# Replacements in a nanobody against a secreted protein

The target is a secreted protein, possibly a single domain of it, with the sequence: MKHARIGLVALTMALGLTACGGKPSSDNAKEAFVRLLQDSGAGQVTDVQNFELTGCVEAEGVDGYRCDTRGKVAIDIGGRQVPIPVSKNLRYAKSDGTWRAYAK

The starting nanobody, numbered sequentially rather than by an antibody convention, is: QVQLQESGGGLVQPGGSLRLSCAASGFTLSDHVMSWVRQAPGEGREWVSVIDRFETLTYYVDSVKGRFTIARDNVKNTLYLLMDSLKSDDTAVYYCAKANSLYSASWFDYWGQGTQVTVSS

A model of the two together, with the target as the first chain:
Amino acid sequence: MKHARIGLVALTMALGLTACGGKPSSDNAKEAFVRLLQDSGAGQVTDVQNFELTGCVEAEGVDGYRCDTRGKVAIDIGGRQVPIPVSKNLRYAKSDGTWRAYAK
Amino acid sequence: QVQLQESGGGLVQPGGSLRLSCAASGFTLSDHVMSWVRQAPGEGREWVSVIDRFETLTYYVDSVKGRFTIARDNVKNTLYLLMDSLKSDDTAVYYCAKANSLYSASWFDYWGQGTQVTVSS
């Protein structure tokens, strides 16, 4: 009777796979997106208006989810606050309990 | 050491197209916020377009939206401005500029020498 070996392997793999349901919340994605913008040189970004996160799918070959990200970001250019619309497909992945966004 | 060299300007008819190039040396272009700035005779400088380090944010001044495209070639270490549907109001000297971020009081640390674009019928 070798059923316990098959059952344990399947249960173990299923538990690992069920962790895949953790796509980012809208709030976590917004925080990650703001952090990406600041790291990319946008300066202090305090708000993103009309933030939308849609179309999340698991990323191929790398950790996380690719999501269509939209919003309007107020950026200081030449001493003026300029609203800049952003529409990008970004990768979101959780690292050390924190969601991060990646342009690739 | 740090150098920015603009090229590709010239005289063009309204409705025409130009591609400006900015060859960077002494630094890696993709590590910095990059911009195109223009100055028409007797006028102040205008931020035409900005691209951030990760290309997540791209700015265009309203007067050029849909006509101009900023692009970066990291292999050639070169910034481009693709200009379509040119108008007489686009006549200016175009400068390439570099900064570490947009929030600094001196928004861009280095500027090129500029390239003249003249749109005339």

All structures and effects on binding described here are computed, and none has been measured.

## 1. Y59I + L102Y

In the starting binder, Tyr59 of CDR2 rests on the target's strand residues Ile77, Val82 and Ile84. Leu102 of CDR3 contacts target Ala42 and shares a backbone hydrogen bond with Gly41. Engineered into this design, Y59I + L102Y is predicted to loosen binding greatly. The variant cannot be placed reliably on the target, and the loss cannot be assigned to either replacement. The starting design remains the running best.

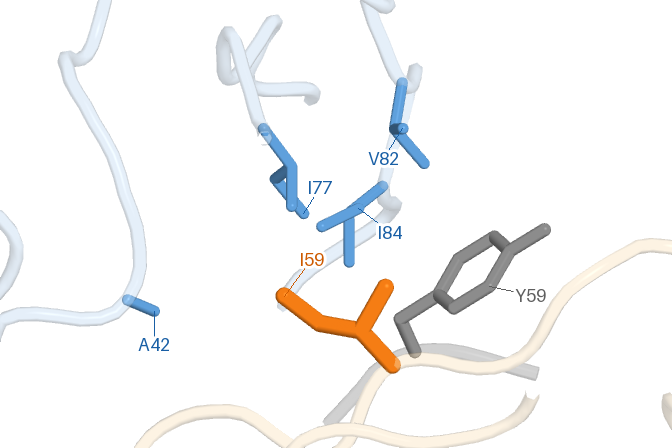
Y59I beside target Ile77, Val82 and Ile84, with the old side chain in gray, the new one in orange and target residues in blue. In every panel, a dashed line is a polar contact in that particular model; some don't hold up in repeat predictions, and the text doesn't count them.

## 2. L102P

It is through L102P alone, at the leucine next to target Gly41 and Ala42, that the binder is modified, and its predicted affinity falls sharply. No dependable binding geometry emerges, and leucine stays. Proline restricts the backbone and lacks an amide hydrogen, which may be costly while CDR3 holds Gly41 through the backbone at this position.

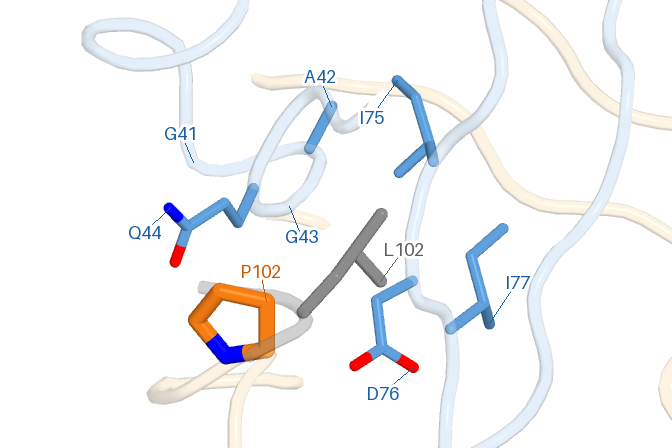
L102P with target Gly41 to Gln44 and Ile75 to Ile77.

## 3. T56P

Thr56 of CDR2 lies against Leu36 and Leu37 of the target helix. T56P leaves the binder's modelled hold on the target far looser than that of the running best, and is set aside. The variant has no well-defined position on the target. Proline plausibly distorts a CDR2 turn that supplies much of the interface.

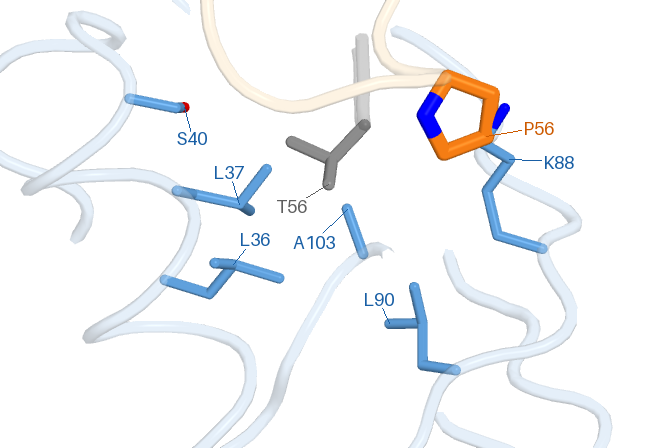
T56P laid onto the earlier pose, near target Leu36, Leu37, Ser40 and Lys88.

## 4. S101L

Ser101 of CDR3 only grazes target Gly41. Carrying S101L, the computed complex appears more stable, and this variant becomes the running best.

Leu101 packs against target Ile75, and its backbone hydrogen-bonds to Gln44. Elsewhere, binder Leu57 gains contact with target Val73 and binder Leu102 with Gly43, while framework Trp47 loses target Gly78. The larger, nonpolar side chain probably helps by reaching hydrophobic surface that serine cannot, although repositioning of the loop may also contribute.

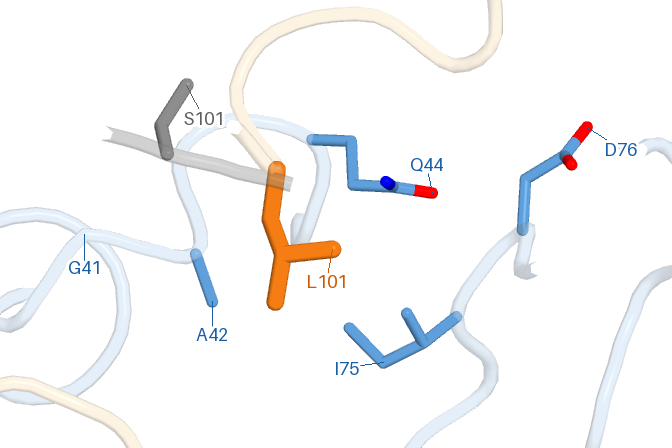
S101L with target Gly41, Ala42, Gln44, Ile75 and Asp76.

## 5. L57W

Leu57 of CDR2 sits among target Leu37, Val73, Ile75 and Ile84. Introduced into the running best, L57W tightens predicted binding and is carried forward.

Trp57 retains target Ile75 and Ile84, exchanges Leu37 and Val73 for Ala42, and hydrogen-bonds to Ser40. Binder Tyr59 loses its packing against target Ile84, as does binder Leu101 against Ile75. An indole seems suited to this junction of helix, loop and strands, because it offers both a broad nonpolar face and a hydrogen-bond donor.

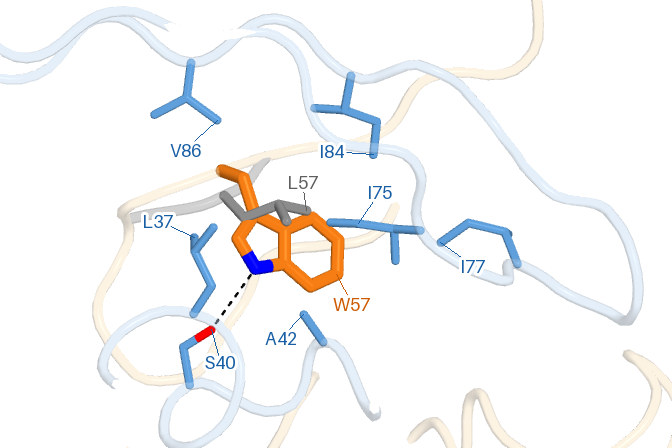
L57W among target Leu37, Ser40, Ala42, Ile75 and Ile84.

## 6. F54D + L101D

Phe54 of CDR2 covers target Leu36, Asp39 and Ser40, and binder Leu101 now rests on target Ile77. When the binder is modified through F54D + L101D, its computed affinity drops steeply, and the pair is not kept.

The nanobody adopts a different pose, in which Asp54 merely brushes target Arg70 and Asp101 brushes Lys88. Both replacements put a charge where a hydrophobic group was packed, and Asp54 might also be repelled by target Asp39. Their separate effects are unresolved.

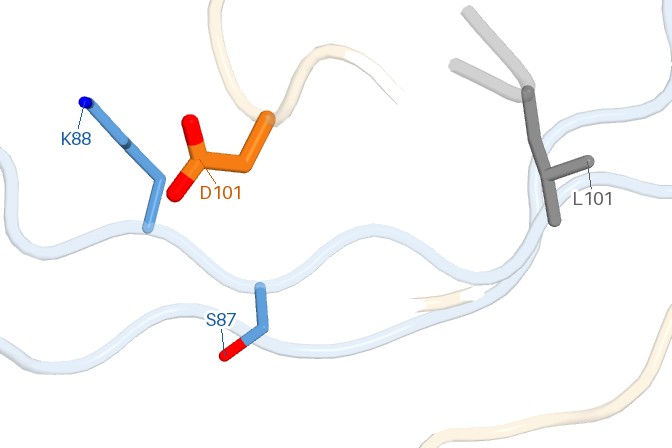
L101D near target Ser87 and Lys88, with the old binder laid onto the new pose.

## 7. T56V

In the running best, Thr56 makes only glancing contact with target Leu36, Leu37, Ser40, Val86, Lys88 and Ala103. T56V leaves the predicted hold on the target tighter, and the variant becomes the running best.

Val56 packs against target Leu36. Valine is close to threonine in shape but has a methyl in place of the hydroxyl, so the gain probably reflects a better match to largely nonpolar surroundings, without the backbone constraint of proline.

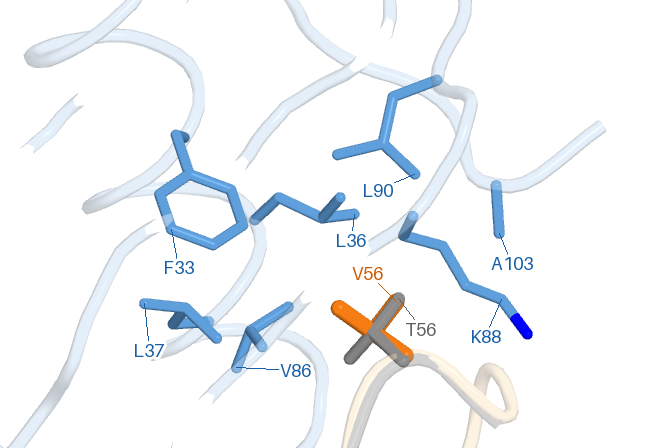
T56V with target Phe33, Leu36, Leu37, Val86 and Lys88.

## 8. F54Y

Binder Phe54 lies across Leu36, Asp39 and Ser40 of the target helix. With F54Y, the modelled complex appears about as stable as the running best. Tyr54 touches the same residues, which suggests that the ring does the work and the hydroxyl adds little. Phenylalanine is retained.

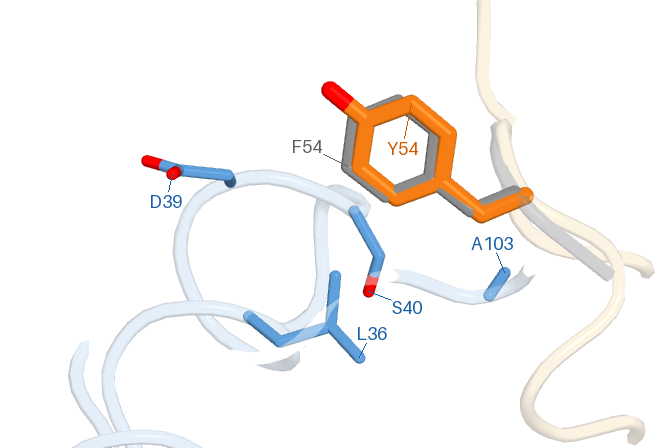
F54Y with target Leu36, Asp39, Ser40 and Ala103.

## 9. D52K + S104P

Asp52 of CDR2 packs against target Ser40 and hydrogen-bonds to it, while Ser104 of CDR3 scarcely reaches target Gly78. Built into the running best, D52K + S104P is expected to weaken binding severely, and neither replacement is kept. No reliable pose is obtained. A longer, oppositely charged residue beside Ser40 could be responsible, as could a stiffened CDR3.

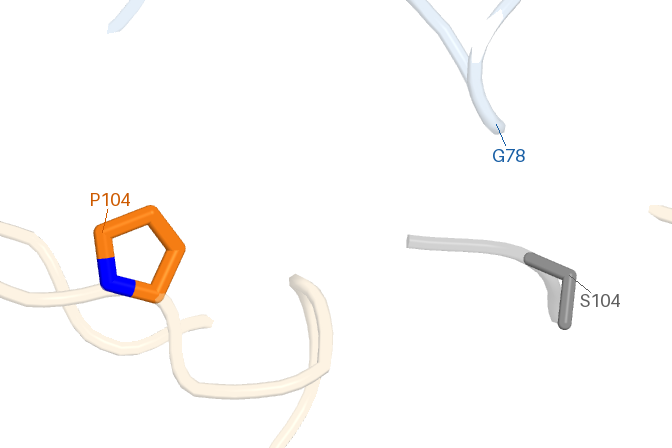
S104P laid onto the earlier pose, near target Gly78.

## 10. T58V

Thr58 of CDR2 has only marginal contact with target Ile84. It is through T58V that the binder is altered, and its predicted affinity holds roughly steady. Val58 is equally peripheral, although binder Tyr59 regains its packing against Ile84. The exchange that helps at position 56 probably has little surface to bury here, and the running best is unchanged.

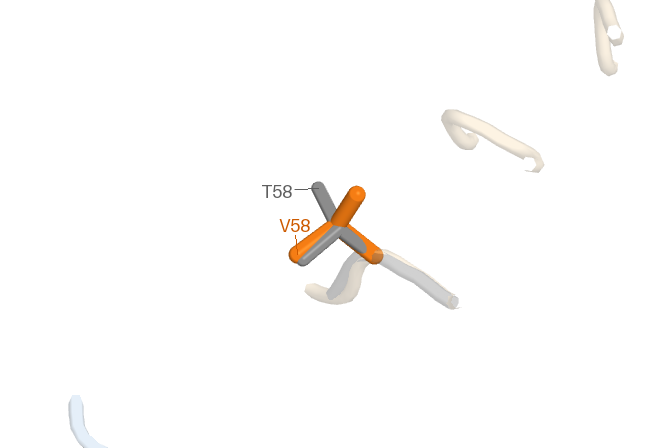
T58V, with no target residue close enough to be drawn.

## 11. D52M

Binder Asp52 sits against target Ser40 and shares a hydrogen bond with it. D52M leaves the computed hold on the target much looser, so aspartate stays. The variant has no convincing placement. Methionine removes the polar contact, but the greater difficulty may be fitting a long side chain into a space that suits a short one.

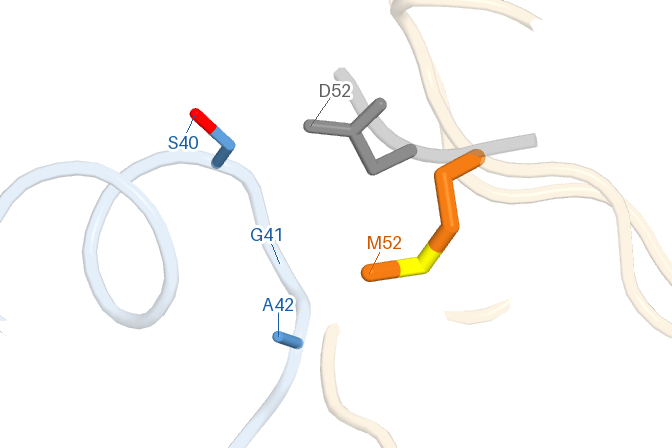
D52M with target Ser40, Gly41 and Ala42.

## 12. D52K + F54W

Binder Asp52 and Phe54 both contact target Ser40, and Phe54 also covers Leu36 and Asp39. Carrying D52K + F54W, the predicted complex appears far less stable than the running best, which stands.

Again no trustworthy pose results. Every variant with a longer residue at position 52 behaves this way, which casts suspicion on lysine, but the effect of Trp54 alone is unknown.

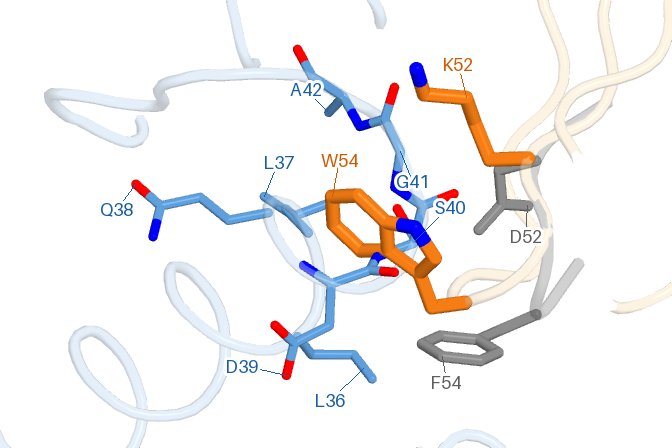
D52K + F54W laid onto the earlier pose, beside target Leu36 to Ala42.

## 13. R53K + Y59F

Arg53 of CDR2 hydrogen-bonds to the backbone of target Asp39, and meets Ser40 through packing and a backbone-to-backbone bond. Binder Tyr59 rests on target Ile77 and Val82 and hydrogen-bonds to Arg80. Engineered into the running best, R53K + Y59F greatly loosens predicted binding and is dropped.

The pose shifts. Lys53 keeps the Ser40 contacts but not the bond to Asp39, and Phe59 retains only Val82. Each conservative replacement removes a hydrogen-bonding group used at the interface, but their shares of the loss cannot be separated.

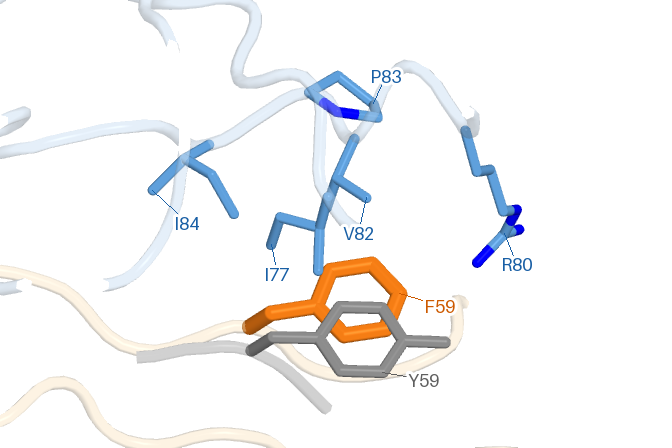
Y59F with target Ile77, Arg80, Val82 and Ile84.

## 14. Y59V

Binder Tyr59, in contact with target Ile77, Val82 and Arg80, is now replaced alone. With the binder modified through Y59V, its modelled affinity stays about level, and the running best keeps tyrosine.

Val59 packs against target Ile77 and Ile84. The hydrogen bond to Arg80 disappears, as does that between binder Asp52 and target Ser40. Nonpolar contact with the strands thus appears sufficient at position 59, and the sensitivity of position 52 probably involves more than its hydrogen bond.

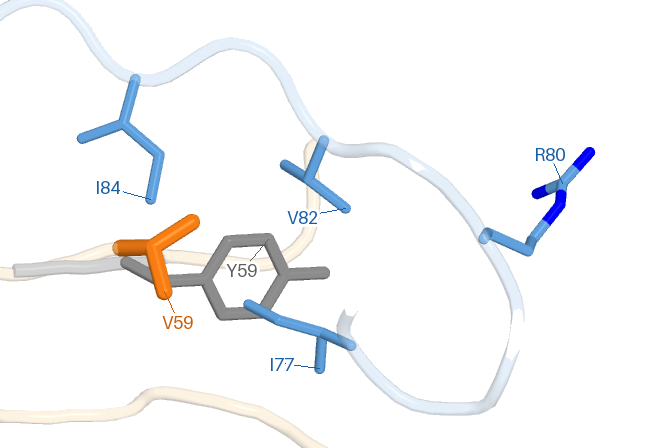
Y59V with target Ile77, Arg80, Val82 and Ile84.

## 15. T58I

Binder Thr58 lies at the edge of the interface, just reaching target Ile84. T58I leaves the expected hold on the target about as it was, and is not adopted. Ile58 still only skims Ile84, while binder Tyr59 again recovers contact with that residue. Even a larger hydrophobic group seems to find little to cover here.

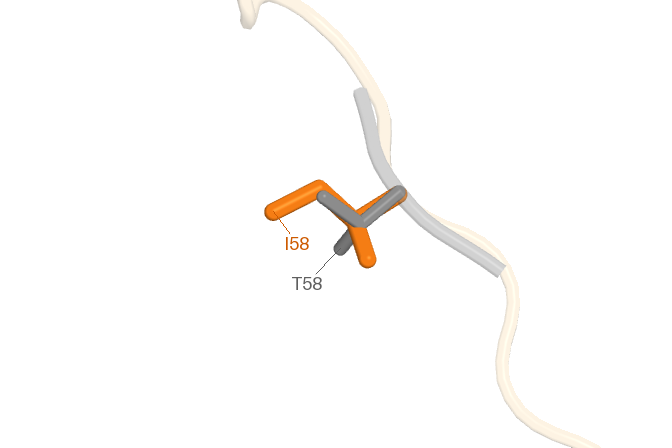
T58I, with no target residue near enough to be shown.

## 16. F54R

The ring of binder Phe54 rests on target Leu36, Asp39 and Ser40. Bearing F54R, the computed complex appears less stable than the running best, and phenylalanine stays.

Arg54 keeps Leu36 and Ser40 but loses the packing against Asp39, and no salt bridge to that residue appears. Taken with the tolerance of tyrosine, this suggests that the helix surface favors a flat aromatic ring over a complementary charge.

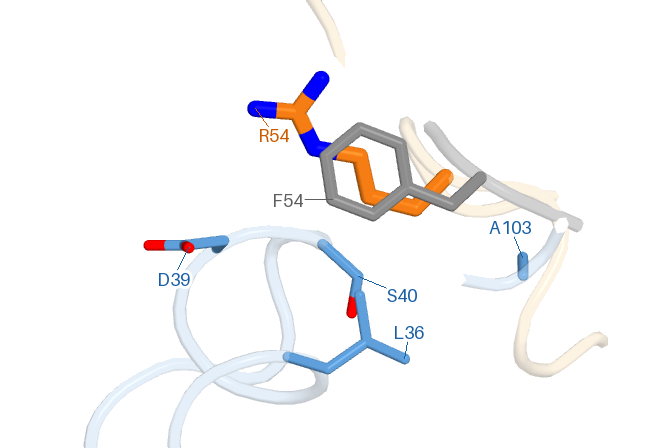
F54R with target Leu36, Asp39, Ser40 and Ala103.

## 17. R53E

Binder Arg53 engages target Ser40 and the backbone of Asp39 at the end of the helix. Placed in the running best, R53E is predicted to loosen binding drastically and is discarded.

The variant cannot be positioned with confidence. Glutamate cannot donate arginine's hydrogen bond to a backbone carbonyl, and its negative charge is probably unfavorable near Asp39 and the carbonyls at the helix end.

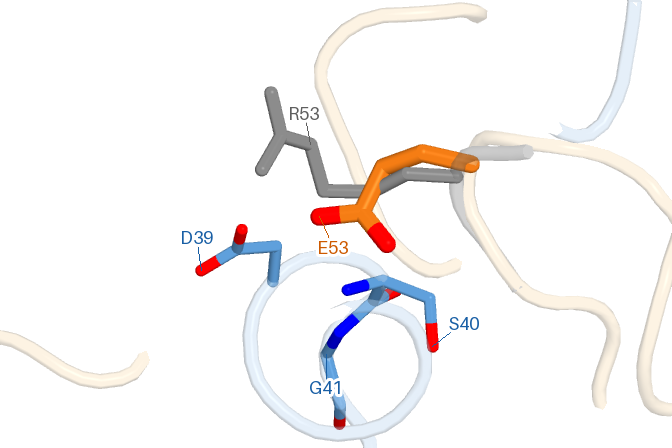
R53E laid onto the earlier pose, near target Asp39, Ser40 and Gly41.

## 18. H32Y + L102P

In the running best, neither His32 of CDR1 nor Leu102 of CDR3 has persistent contact with the target. It is through H32Y + L102P that the binder is modified, and its predicted affinity rises, making this variant the running best.

Tyr32 makes no lasting contact either, and Pro102 only lightly touches target Asp39, Ser40 and Gly41. However, new backbone hydrogen bonds join binder Tyr103 to target Gly43 and binder Ala105 to target Gly41. Contact with target Ile84 passes from binder Trp57 to Tyr59.

Unlike in step 2, Leu102 has no backbone bond to Gly41 to lose, so proline may now shape the loop in a way that lets its neighbors pair with the target. Tyr32 arrives in the same step, however, and neither replacement can be credited alone.

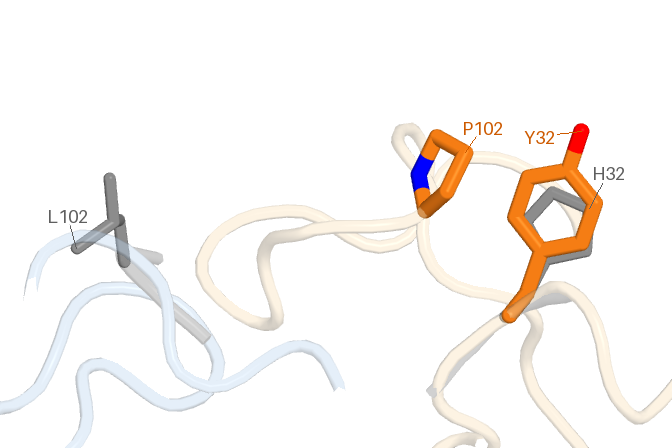
H32Y + L102P, with the old binder laid onto the new pose and no target residue close enough to be drawn.

## 19. R53S

Binder Arg53 still bonds to the backbones of target Asp39 and Ser40 and packs against Ser40. R53S leaves the modelled hold on the target looser, and arginine is retained.

Ser53 keeps the backbone pairing with Ser40 and adds a side-chain bond to that residue's backbone, but loses the packing and the bond to Asp39. A small polar residue apparently makes up only in part for the reach of arginine.

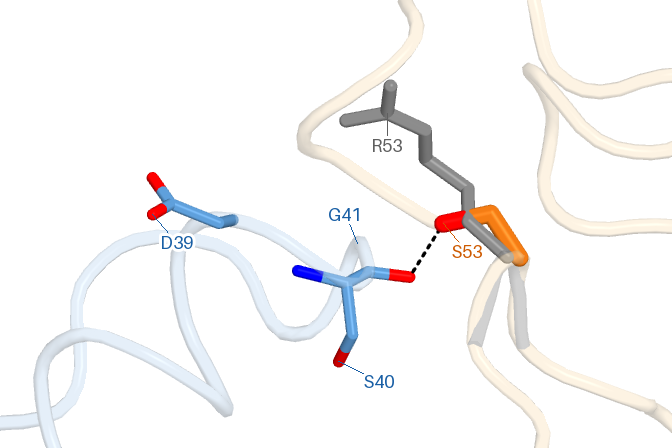
R53S with target Asp39, Ser40 and Gly41.

## The final design and what the target favors

The best design overall is that of step 18, which carries H32Y + T56V + L57W + S101L + L102P. It is predicted to bind far better than the starting design, and its interface is modelled with confidence.

Final sequence: QVQLQESGGGLVQPGGSLRLSCAASGFTLSDYVMSWVRQAPGEGREWVSVIDRFEVWTYYVDSVKGRFTIARDNVKNTLYLLMDSLKSDDTAVYYCAKANLPYSASWFDYWGQGTQVTVSS

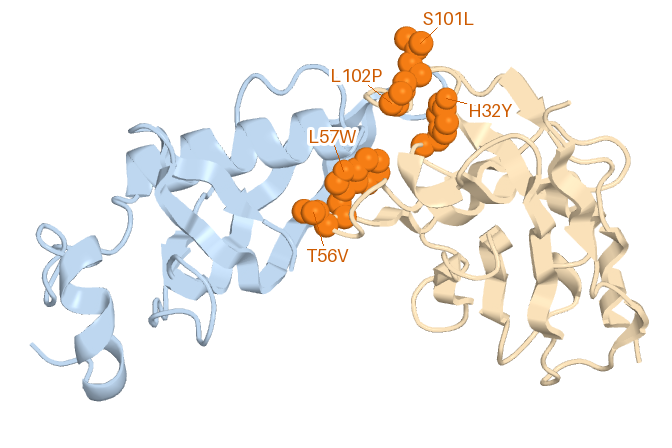
The whole final complex, with the target in pale blue, the binder in pale orange and side chains that differ from the start as orange spheres.

The predictions favor a binder whose CDR2 fits closely around the end of the target helix, from Leu36 to Ser40. They prefer the short aspartate at binder position 52, arginine at 53 to reach the backbone of target Asp39, phenylalanine or tyrosine at 54, and a small nonpolar valine at 56. Tryptophan is favored at 57, where it links target Ser40 to Ala42 and Ile75.

On the target strands, the predictions favor nonpolar cover for Ile77, Val82 and Ile84. Tyrosine or valine serves at binder position 59, and binder Trp47 and Val50 also meet Ile77 in the final complex. CDR3 contributes largely through backbone hydrogen bonds, from Tyr103, Ala105 and Ser106 to target Gly41, Gly43, Asp76, Gly78 and Gly79. Leucine is preferred to serine at binder position 101, although its direct packing does not persist in the final model. Proline at 102 is favored only in the later background, together with Tyr32.

The predictions argue against long side chains at binder position 52, glutamate or serine at 53, arginine at 54, proline at 56, and aspartates at 54 and 101 together. Added hydrophobicity at position 58, which hardly reaches the target, brings no predicted benefit.